Q: The target is 2,3,4,5-tetrahydropyridine-2,6-dicarboxylate N-succinyltransferase from unclassified Acidobacteriota, possibly a single domain of it.

Target sequence: MHLSAGSQIGGVLEPVGALPVIVEDDVLIGGNCGLYEGTVLKQRAMIGAGTILTGSTPLYDLVRGEVYRMEGDAPLVIPSDVVVVPGSRAIAAGQGKQWDISIYTPVIKYRDSKTGLSIRLEELLR

Starting minibinder: ERKITIIYAYAGGEPSEEAIERYYRLARRLAERLISEDEEVIEVKRERRPDTPIFVFTIRKKAAQ

Predicted complex (target, then binder):
């Protein structure tokens, strides 16, 4: 894996609830990312700069129209061959809707990188 | 061959040798549950970083039988 500047891997202080960060082959992690316990990054996933992956924030797959979550003891899984970037989701009810406020969430913007690394590295690492 | 990297963040200084051994055993079991039945772990390397037990497992397919 490649972990760029300003990125960090966080976790629990001890093994109670022992959910590590798991990273498979050829994962690229851009700058100023946070990877926290209970996340699994499958092979060739690309994590764009400024992305935070945590169990408290769902991952929206804009390509397949799916939402992934950390559920109980099941980790948040970033599928292979995807590009994850920072995104946001609108608050759908209550005061947040009235104020038109959105909440950060990571999103899968591209998938199926079998065409190679056609995405410029600088776009992923900024 | 492929690799799986398992990372435990450890705040509060360097972990003891006993803690490292516990993290290794947890990481090993987890790696074995993540691989297919036709795969095996052939190498484990610990990367040296303060406060972060990192285990890199090298995985290959088993020989045909």
């Amino acid at each position: 894996m490649h972990l760029s500047a300003g990125s960090q891997i966080g976790g629990v202080l001890e093994p109670v609830g022992a959910l590590p960060v798991i990273v498979e082959d050829d994962v690229l992690i851009g700058g100023n990312c946070g990877l926290y316990e209970g996340t699994v990054l499958k092979q060739r996933a690309m994590i764009g700069a400024g992305t935070i992956l945590t169990g408290s924030t769902p991952l929206y797959d804009l390509v397949r129209g799916e939402v992934y979550r950390m559920e109980g003891d099941a980790p948040l899984v970033i599928p292979s061959d995807v590009v994850v970037v920072p995104g946001s989701r609108a608050i759908a009810a209550g005061q947040g809707k009235q104020w038109d406020i959105s909440i950060y969430t990571p999103v899968i913007k591209y998938r199926d990188s079998k065409t190679g690394l056609s995405i410029r590295l600088e776009e992923l690492l900024r | 061959e492929r690799k799986i990297t398992i990372i435990y963040a450890y705040a509060g200084g360097e972990p003891s040798e006993e803690a490292i051994e516990r993290y290794y055993r947890l990481a090993r079991r987890l790696a074995e549950r993540l691989i297919s039945e036709d795969e095996e772990v052939i190498e484990v390397k610990r990367e040296r970083r303060p406060d972060t037990p990192i285990f890199v497992f090298t995985i290959r397919k088993k020989a045909a039988q």

A: All structures and binding effects here are model predictions, and experiments might show something different.

Q: With the starting binder as the reference, what do Y8M and L30I do?

A: They are predicted to weaken binding, so neither is kept. Methionine in the binder's loop still meets target P20, as Y8 does. On the first helix, however, L30 reaches both target P20 and I22, while isoleucine holds only I22. Branching closer to the backbone may cost that reach.

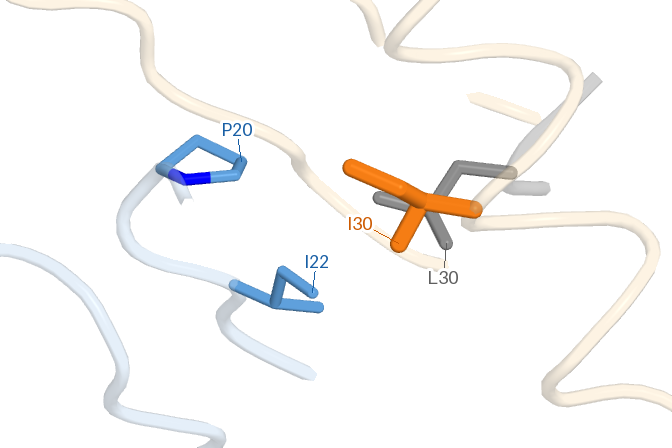
L30I near target P20 and I22, with the old side chain gray, the new one orange and target residues blue. Here and below, any dashes link polar atoms that lie close in one sampled model; the text follows the consensus of the predictions, so the two can differ.

Q: What about I6T, on the first strand, with Y8F?

A: Predicted binding is stronger, and this candidate becomes the reference. Threonine keeps the isoleucine's contacts with target P20 and I22, and phenylalanine still rests on P20, a nonpolar ring that suits an aromatic partner. Elsewhere, binder R2 gains a salt bridge with target E24, and binder L34 reaches target V40. The pair may let the binder settle better, but neither substitution can be credited alone.

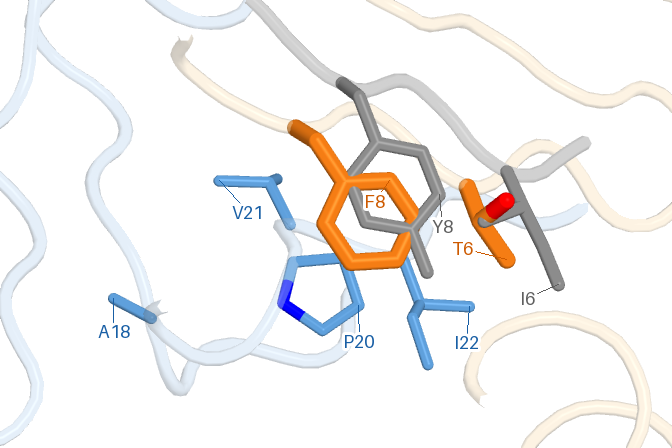
I6T and Y8F beside target A18, P20, V21 and I22.

Q: How do R2Y and T6R fare?

A: The modelled interaction gets much weaker. Tyrosine lies against target D25 and Q43 but cannot replace the salt bridge to E24. Arginine at position 6 keeps target I22 and loses P20; a long, charged side chain probably fits this nonpolar patch poorly.

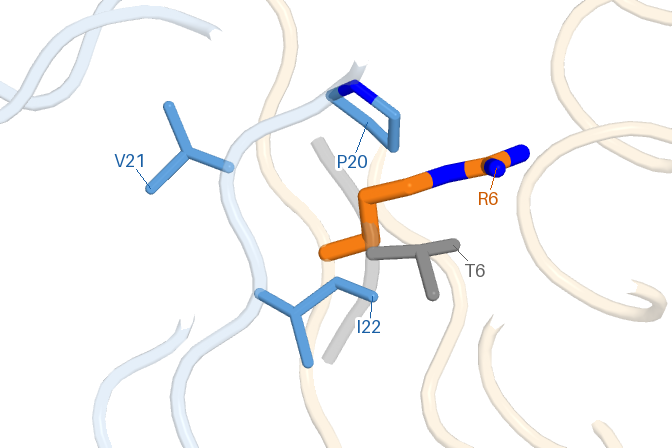
T6R with target P20, V21 and I22.

Q: And R2E together with L26Q?

A: These are expected to reduce affinity sharply, and the binder has no reliable placement. Glutamate would put a negative charge where binder R2 pairs with target E24. Binder L26 only grazes target L19 and P20, so a polar glutamine might matter more to its own helix's packing. Both explanations are tentative.

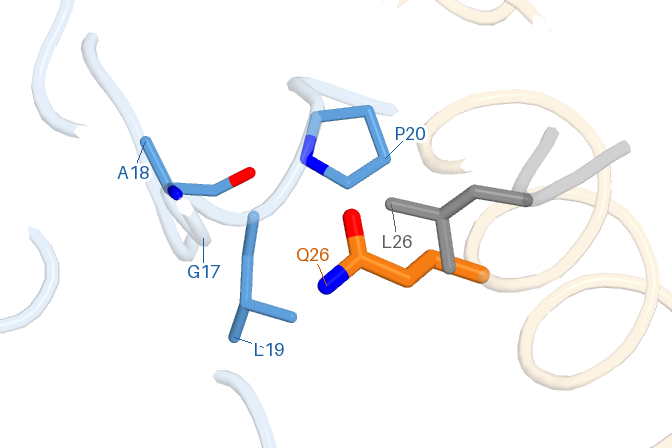
L26Q near target G17, A18, L19 and P20.

Q: What happens with I4P in the first strand and D51E in a loop?

A: Predicted binding is far weaker, again without a trustworthy pose. In the reference, binder I4 brushes target I22, V23 and E24, and D51 makes no lasting contact. Proline lacks a backbone amide hydrogen and may distort the strand, whose T5 and I7 form backbone hydrogen bonds with target V23 and V21.

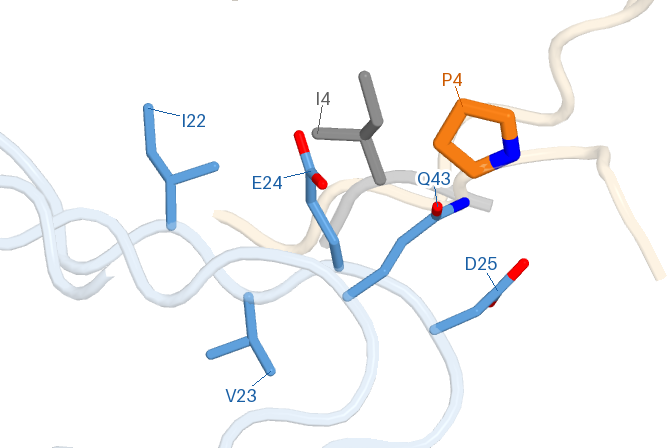
I4P laid onto the earlier design's pose, near target I22, V23, E24 and D25.

Q: Suppose the substitutions are T6Y and A11M.

A: The pair is predicted to weaken binding greatly. Binder T6 sits against target P20 and I22, and A11 against target E14, but the candidate's position is too uncertain to assign new contacts. Together with the arginine result, this suggests limited room at position 6.

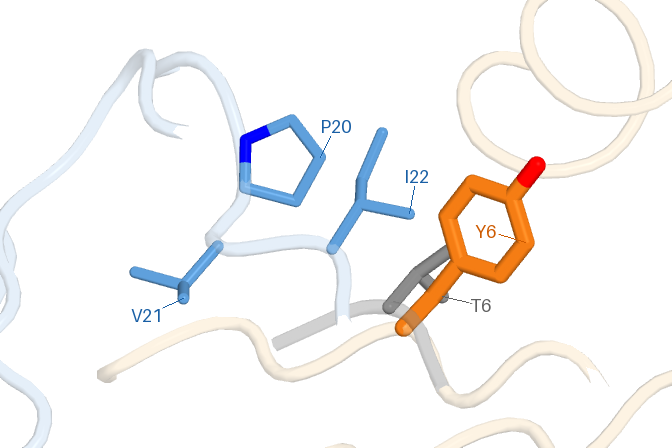
T6Y beside target P20, V21 and I22.

Q: What comes of A11G and L34Y?

A: Predicted binding is about the same, and the reference stays. Glycine gives up the contact with target E14, while tyrosine keeps target V40 but loses I22. Binder T6 also leaves target P20 and I22, and binder L30 leaves I22. The contacts do not explain why these losses cost so little.

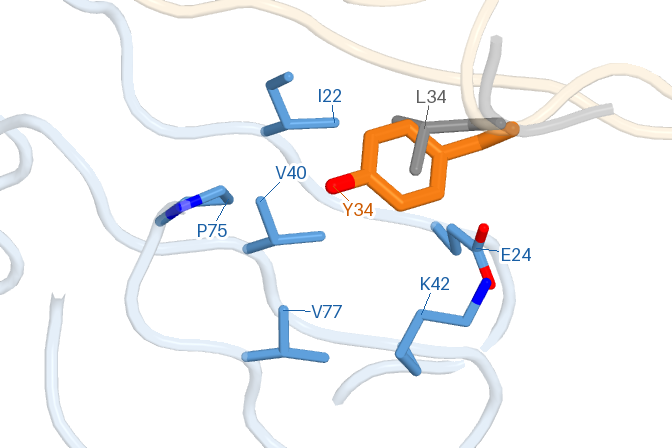
L34Y among target I22, E24, V40 and K42.

Q: How does the combination K3H, A9I and L34V compare?

A: It is expected to reduce affinity. Histidine preserves the backbone hydrogen bond to target D25, and the new isoleucine trades target L13 for I9, G10 and G11. Valine loses the leucine's packing on target I22 and V40 and only skims E24 and K42, so it may be too short to span the gap from the helix.

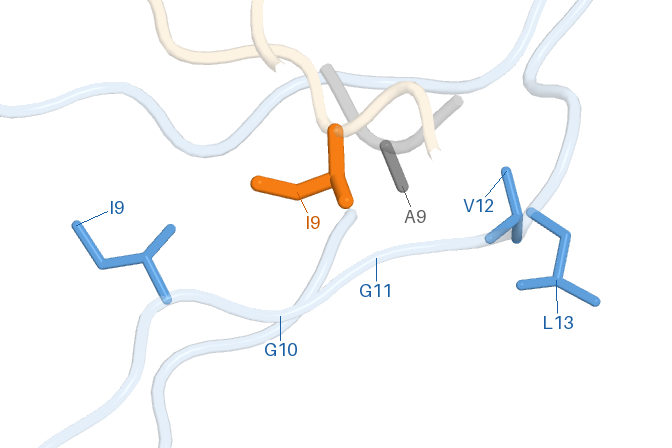
A9I beside the target loop from I9 to L13.

Q: And K3H paired with L34M?

A: The modelled interaction gets stronger, making this the new reference. Histidine keeps the backbone bond to target D25, adds another hydrogen bond to it and packs against it. Long, flexible methionine retains target I22 and V40 while also reaching E24. Either could help, although K3H also appears in the preceding, weaker candidate, so it guarantees no gain.

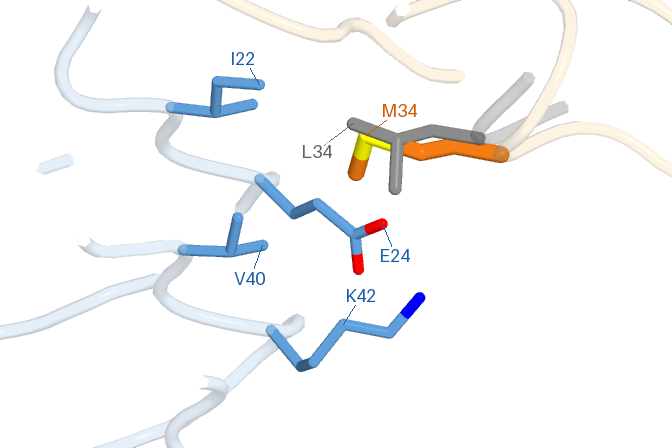
L34M with target I22, E24, V40 and K42.

Q: What is the effect of F8I with M34V?

A: Predicted binding is much weaker. Isoleucine moves from target P20 to L13, and valine keeps V40 but loses I22 and E24. Binder T6 also loses target P20, and binder A9 loses target G11. Binder L26 picks up P20, apparently too little to replace the aromatic ring and the methionine's reach.

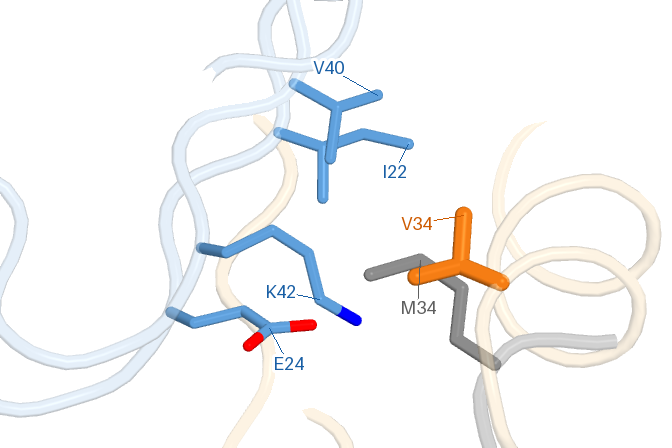
M34V with target I22, E24, V40 and K42.

Q: Where do T5S, A9V and L30K lead?

A: They are predicted to weaken binding. Serine maintains the backbone pairing with target V23, and valine shifts the loop contact from target G11 to V12. Lysine touches target I22 but misses P20, as isoleucine does at position 30, and brings a charge to a nonpolar surface. That is a plausible cause, though not an isolated one.

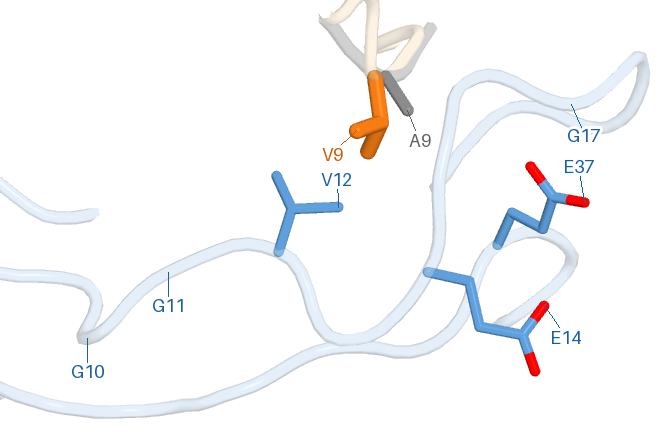
A9V near target G10, G11 and V12.

Q: What about A9P and A11L, both in the loop after the first strand?

A: Expected affinity is essentially unchanged, so the reference stands. Proline rests on target G10 where alanine meets G11, and position 11 goes from grazing target V16 to grazing V12. A compact proline seems tolerated, while the larger leucine finds little to grip.

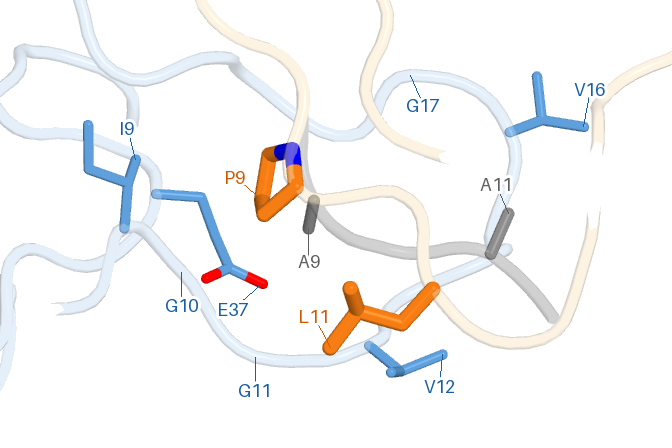
A9P and A11L near target G10, G11, V12 and V16.

Q: How do the loop substitutions A11H, R48Y and T52N perform?

A: Together they are expected to enhance affinity, and the candidate becomes the reference. Asparagine hydrogen-bonds to the backbone of target I9, where threonine has no stable contact. Histidine just brushes target G11 in place of V16, position 48 has no steady partner before or after, and binder T6 loses target I22. The new bond is the likeliest contributor, since an amide side chain suits exposed backbone, but all three changes arrive together.

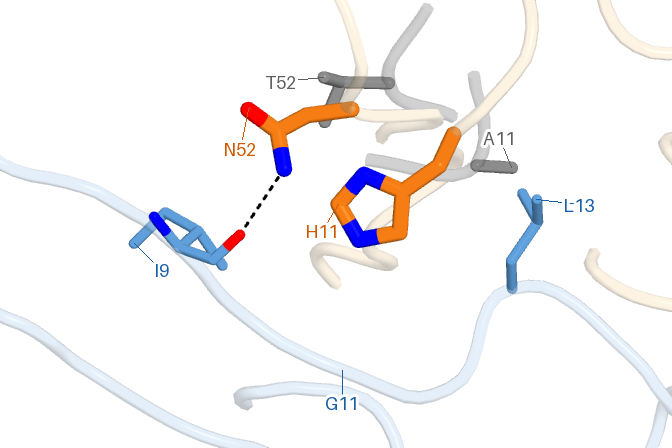
A11H and T52N near target I9, G11 and L13, with the old binder laid onto the new pose.

Q: What follows from H3F, Y10F and N52D?

A: The modelled interaction gets far weaker. Phenylalanine at position 3 keeps the backbone bond and packing with target D25, but its ring cannot supply the extra hydrogen bond. Aspartate, lacking asparagine's donor group, loses the bond to target I9. Position 10 remains unengaged, and binder I7 loses target M1. New packing of binder T6 on target I22 and binder H11 on target V12 does not appear to compensate.

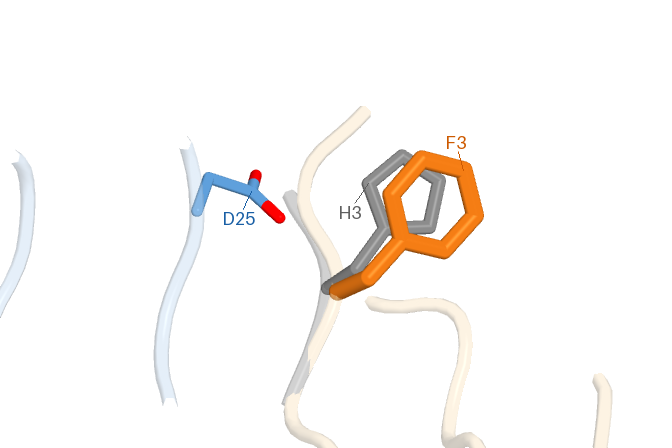
H3F beside target D25.

Q: And A9E with L30V?

A: Predicted binding is weaker. Glutamate extends the alanine's contact with target G10 to G11, but glycines offer no countercharge. Valine retains target I22 and loses P20, the pattern shared by every replacement tried for binder L30.

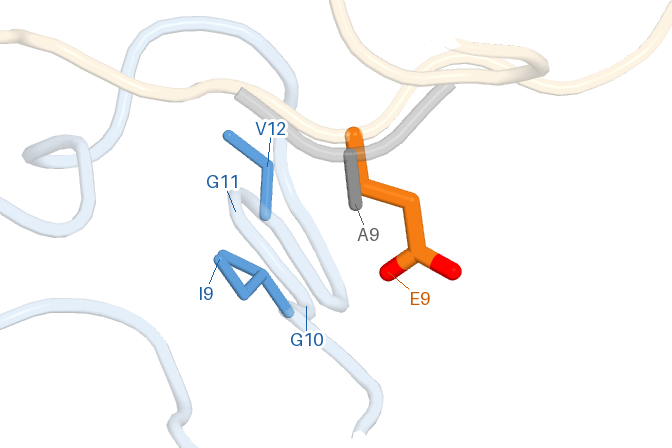
A9E near target I9, G10, G11 and V12.

Q: What do R2H, H3F and I7V do to the first strand's binding?

A: They are expected to reduce affinity. Binder R2 by now only skims target E24 and D25, and histidine just skims D25. Phenylalanine again forfeits the extra hydrogen bond to D25. Valine keeps the backbone pairing with target V21 and the packing on target I9, but, being a carbon shorter, no longer reaches M1. Both losses may contribute.

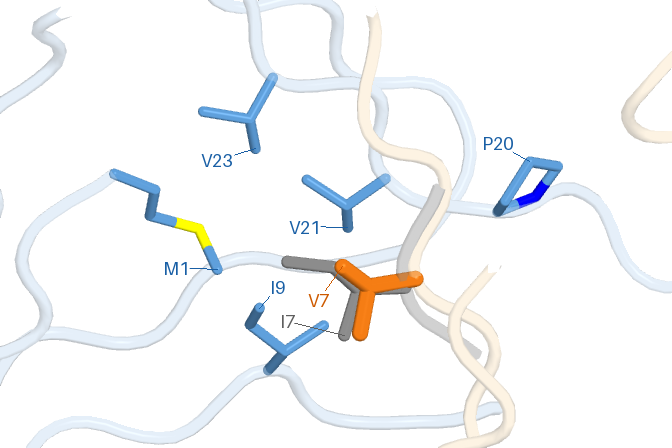
I7V with target M1, I9 and V21.

Q: What is the result of I4N and A9I?

A: These are predicted to weaken binding severely, leaving no dependable pose. In the reference, binder A9 sits on target G10, and binder I4 hardly contacts target I22 and V23. Asparagine favors strands less than isoleucine does and might destabilize the binder, though crowding at position 9 is also possible.

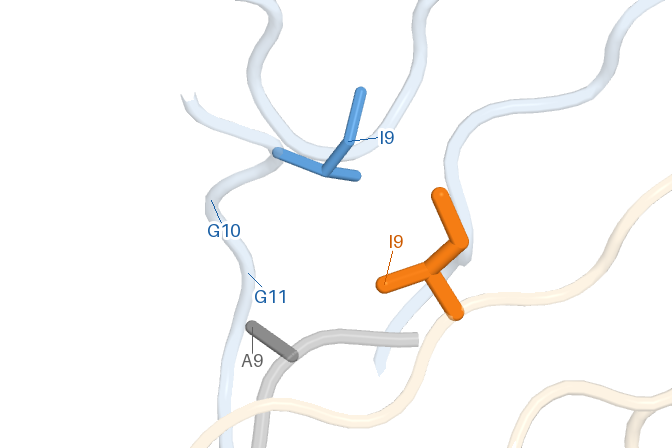
A9I laid onto the earlier design's pose, near target I9, G10 and G11.

Q: How about I4S with L26W?

A: Expected affinity falls steeply. Tryptophan packs against target G17, A18 and L19, where leucine merely grazes A18 and P20, and binder T6 regains target I22. Serine, like isoleucine, makes only marginal contact. However, binder H3 loses its extra hydrogen bond and packing with target D25, and binder I7 loses target M1, suggesting that the strand sits less well.

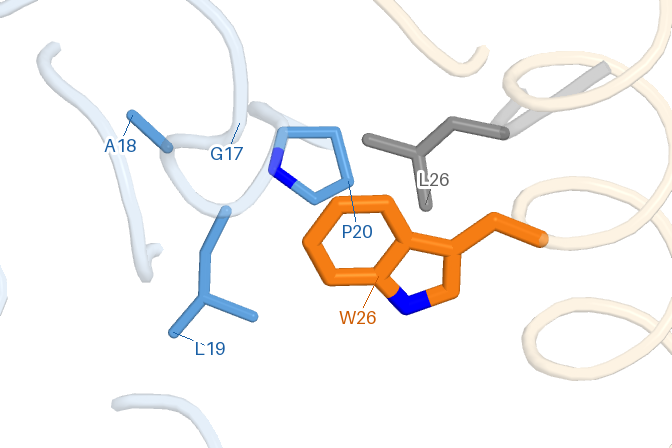
L26W against target G17, A18, L19 and P20.

Q: And I4W, Y10V and H11W?

A: Predicted binding is far weaker. Tryptophan at position 4 packs on target I22 and E24, while binder M34 loses I22, perhaps crowded out. The other tryptophan settles on target V12 instead of brushing G11, and position 10 still has no steady partner. Added bulk here brings contacts without a predicted benefit.

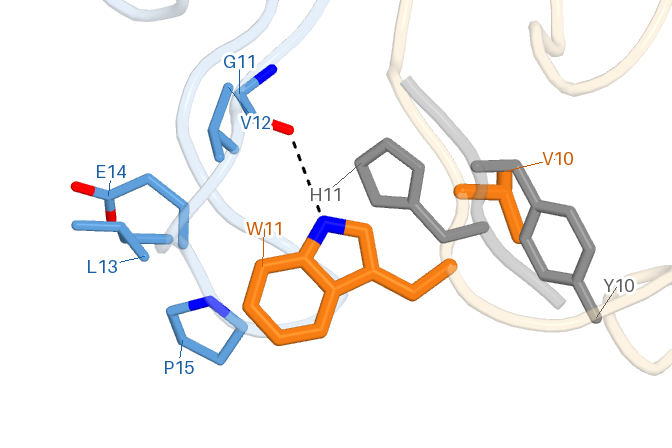
H11W and Y10V near the target loop from G11 to P15.

Q: Which design is best overall?

A: It is the reference carrying K3H, I6T, Y8F, A11H, L34M, R48Y and T52N. Its predicted binding is far stronger than the starting binder's, and its interface is modelled with confidence.

Final sequence: ERHITTIFAYHGGEPSEEAIERYYRLARRLAERMISEDEEVIEVKREYRPDNPIFVFTIRKKAAQ

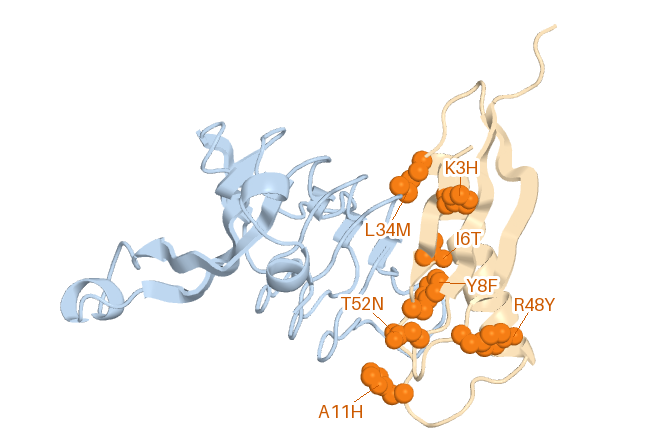
The whole final complex, with the target pale blue, the binder pale orange and side chains that differ from the start as orange spheres.

Q: What does this target want from a binder?

A: The predictions favor a strand that pairs with the target's backbone, through binder T5 to target V23 and binder I7 to target V21, with isoleucine long enough to pack on target M1 and I9. Target P20 and I22 form a nonpolar patch that favors a modest side chain at binder position 6, an aromatic ring at 8, leucine at 30 and a long, flexible methionine at 34.

Around that patch, the predictions favor hydrogen-bonding side chains: binder H3 at target D25 and binder N52 at the backbone of target I9, joined in the final design by binder R49 at the backbone of target S7. A compact residue suits binder position 9, against target G10.

They disfavor bulk at binder position 6, valine at 34, and replacements that lose target P20 at 30 or the hydrogen bonds at 3 and 52. Binder I4 and L26 also look worth keeping despite their faint contacts, since every candidate that alters either has much weaker predicted binding. Because substitutions always come in groups, these preferences remain inferences.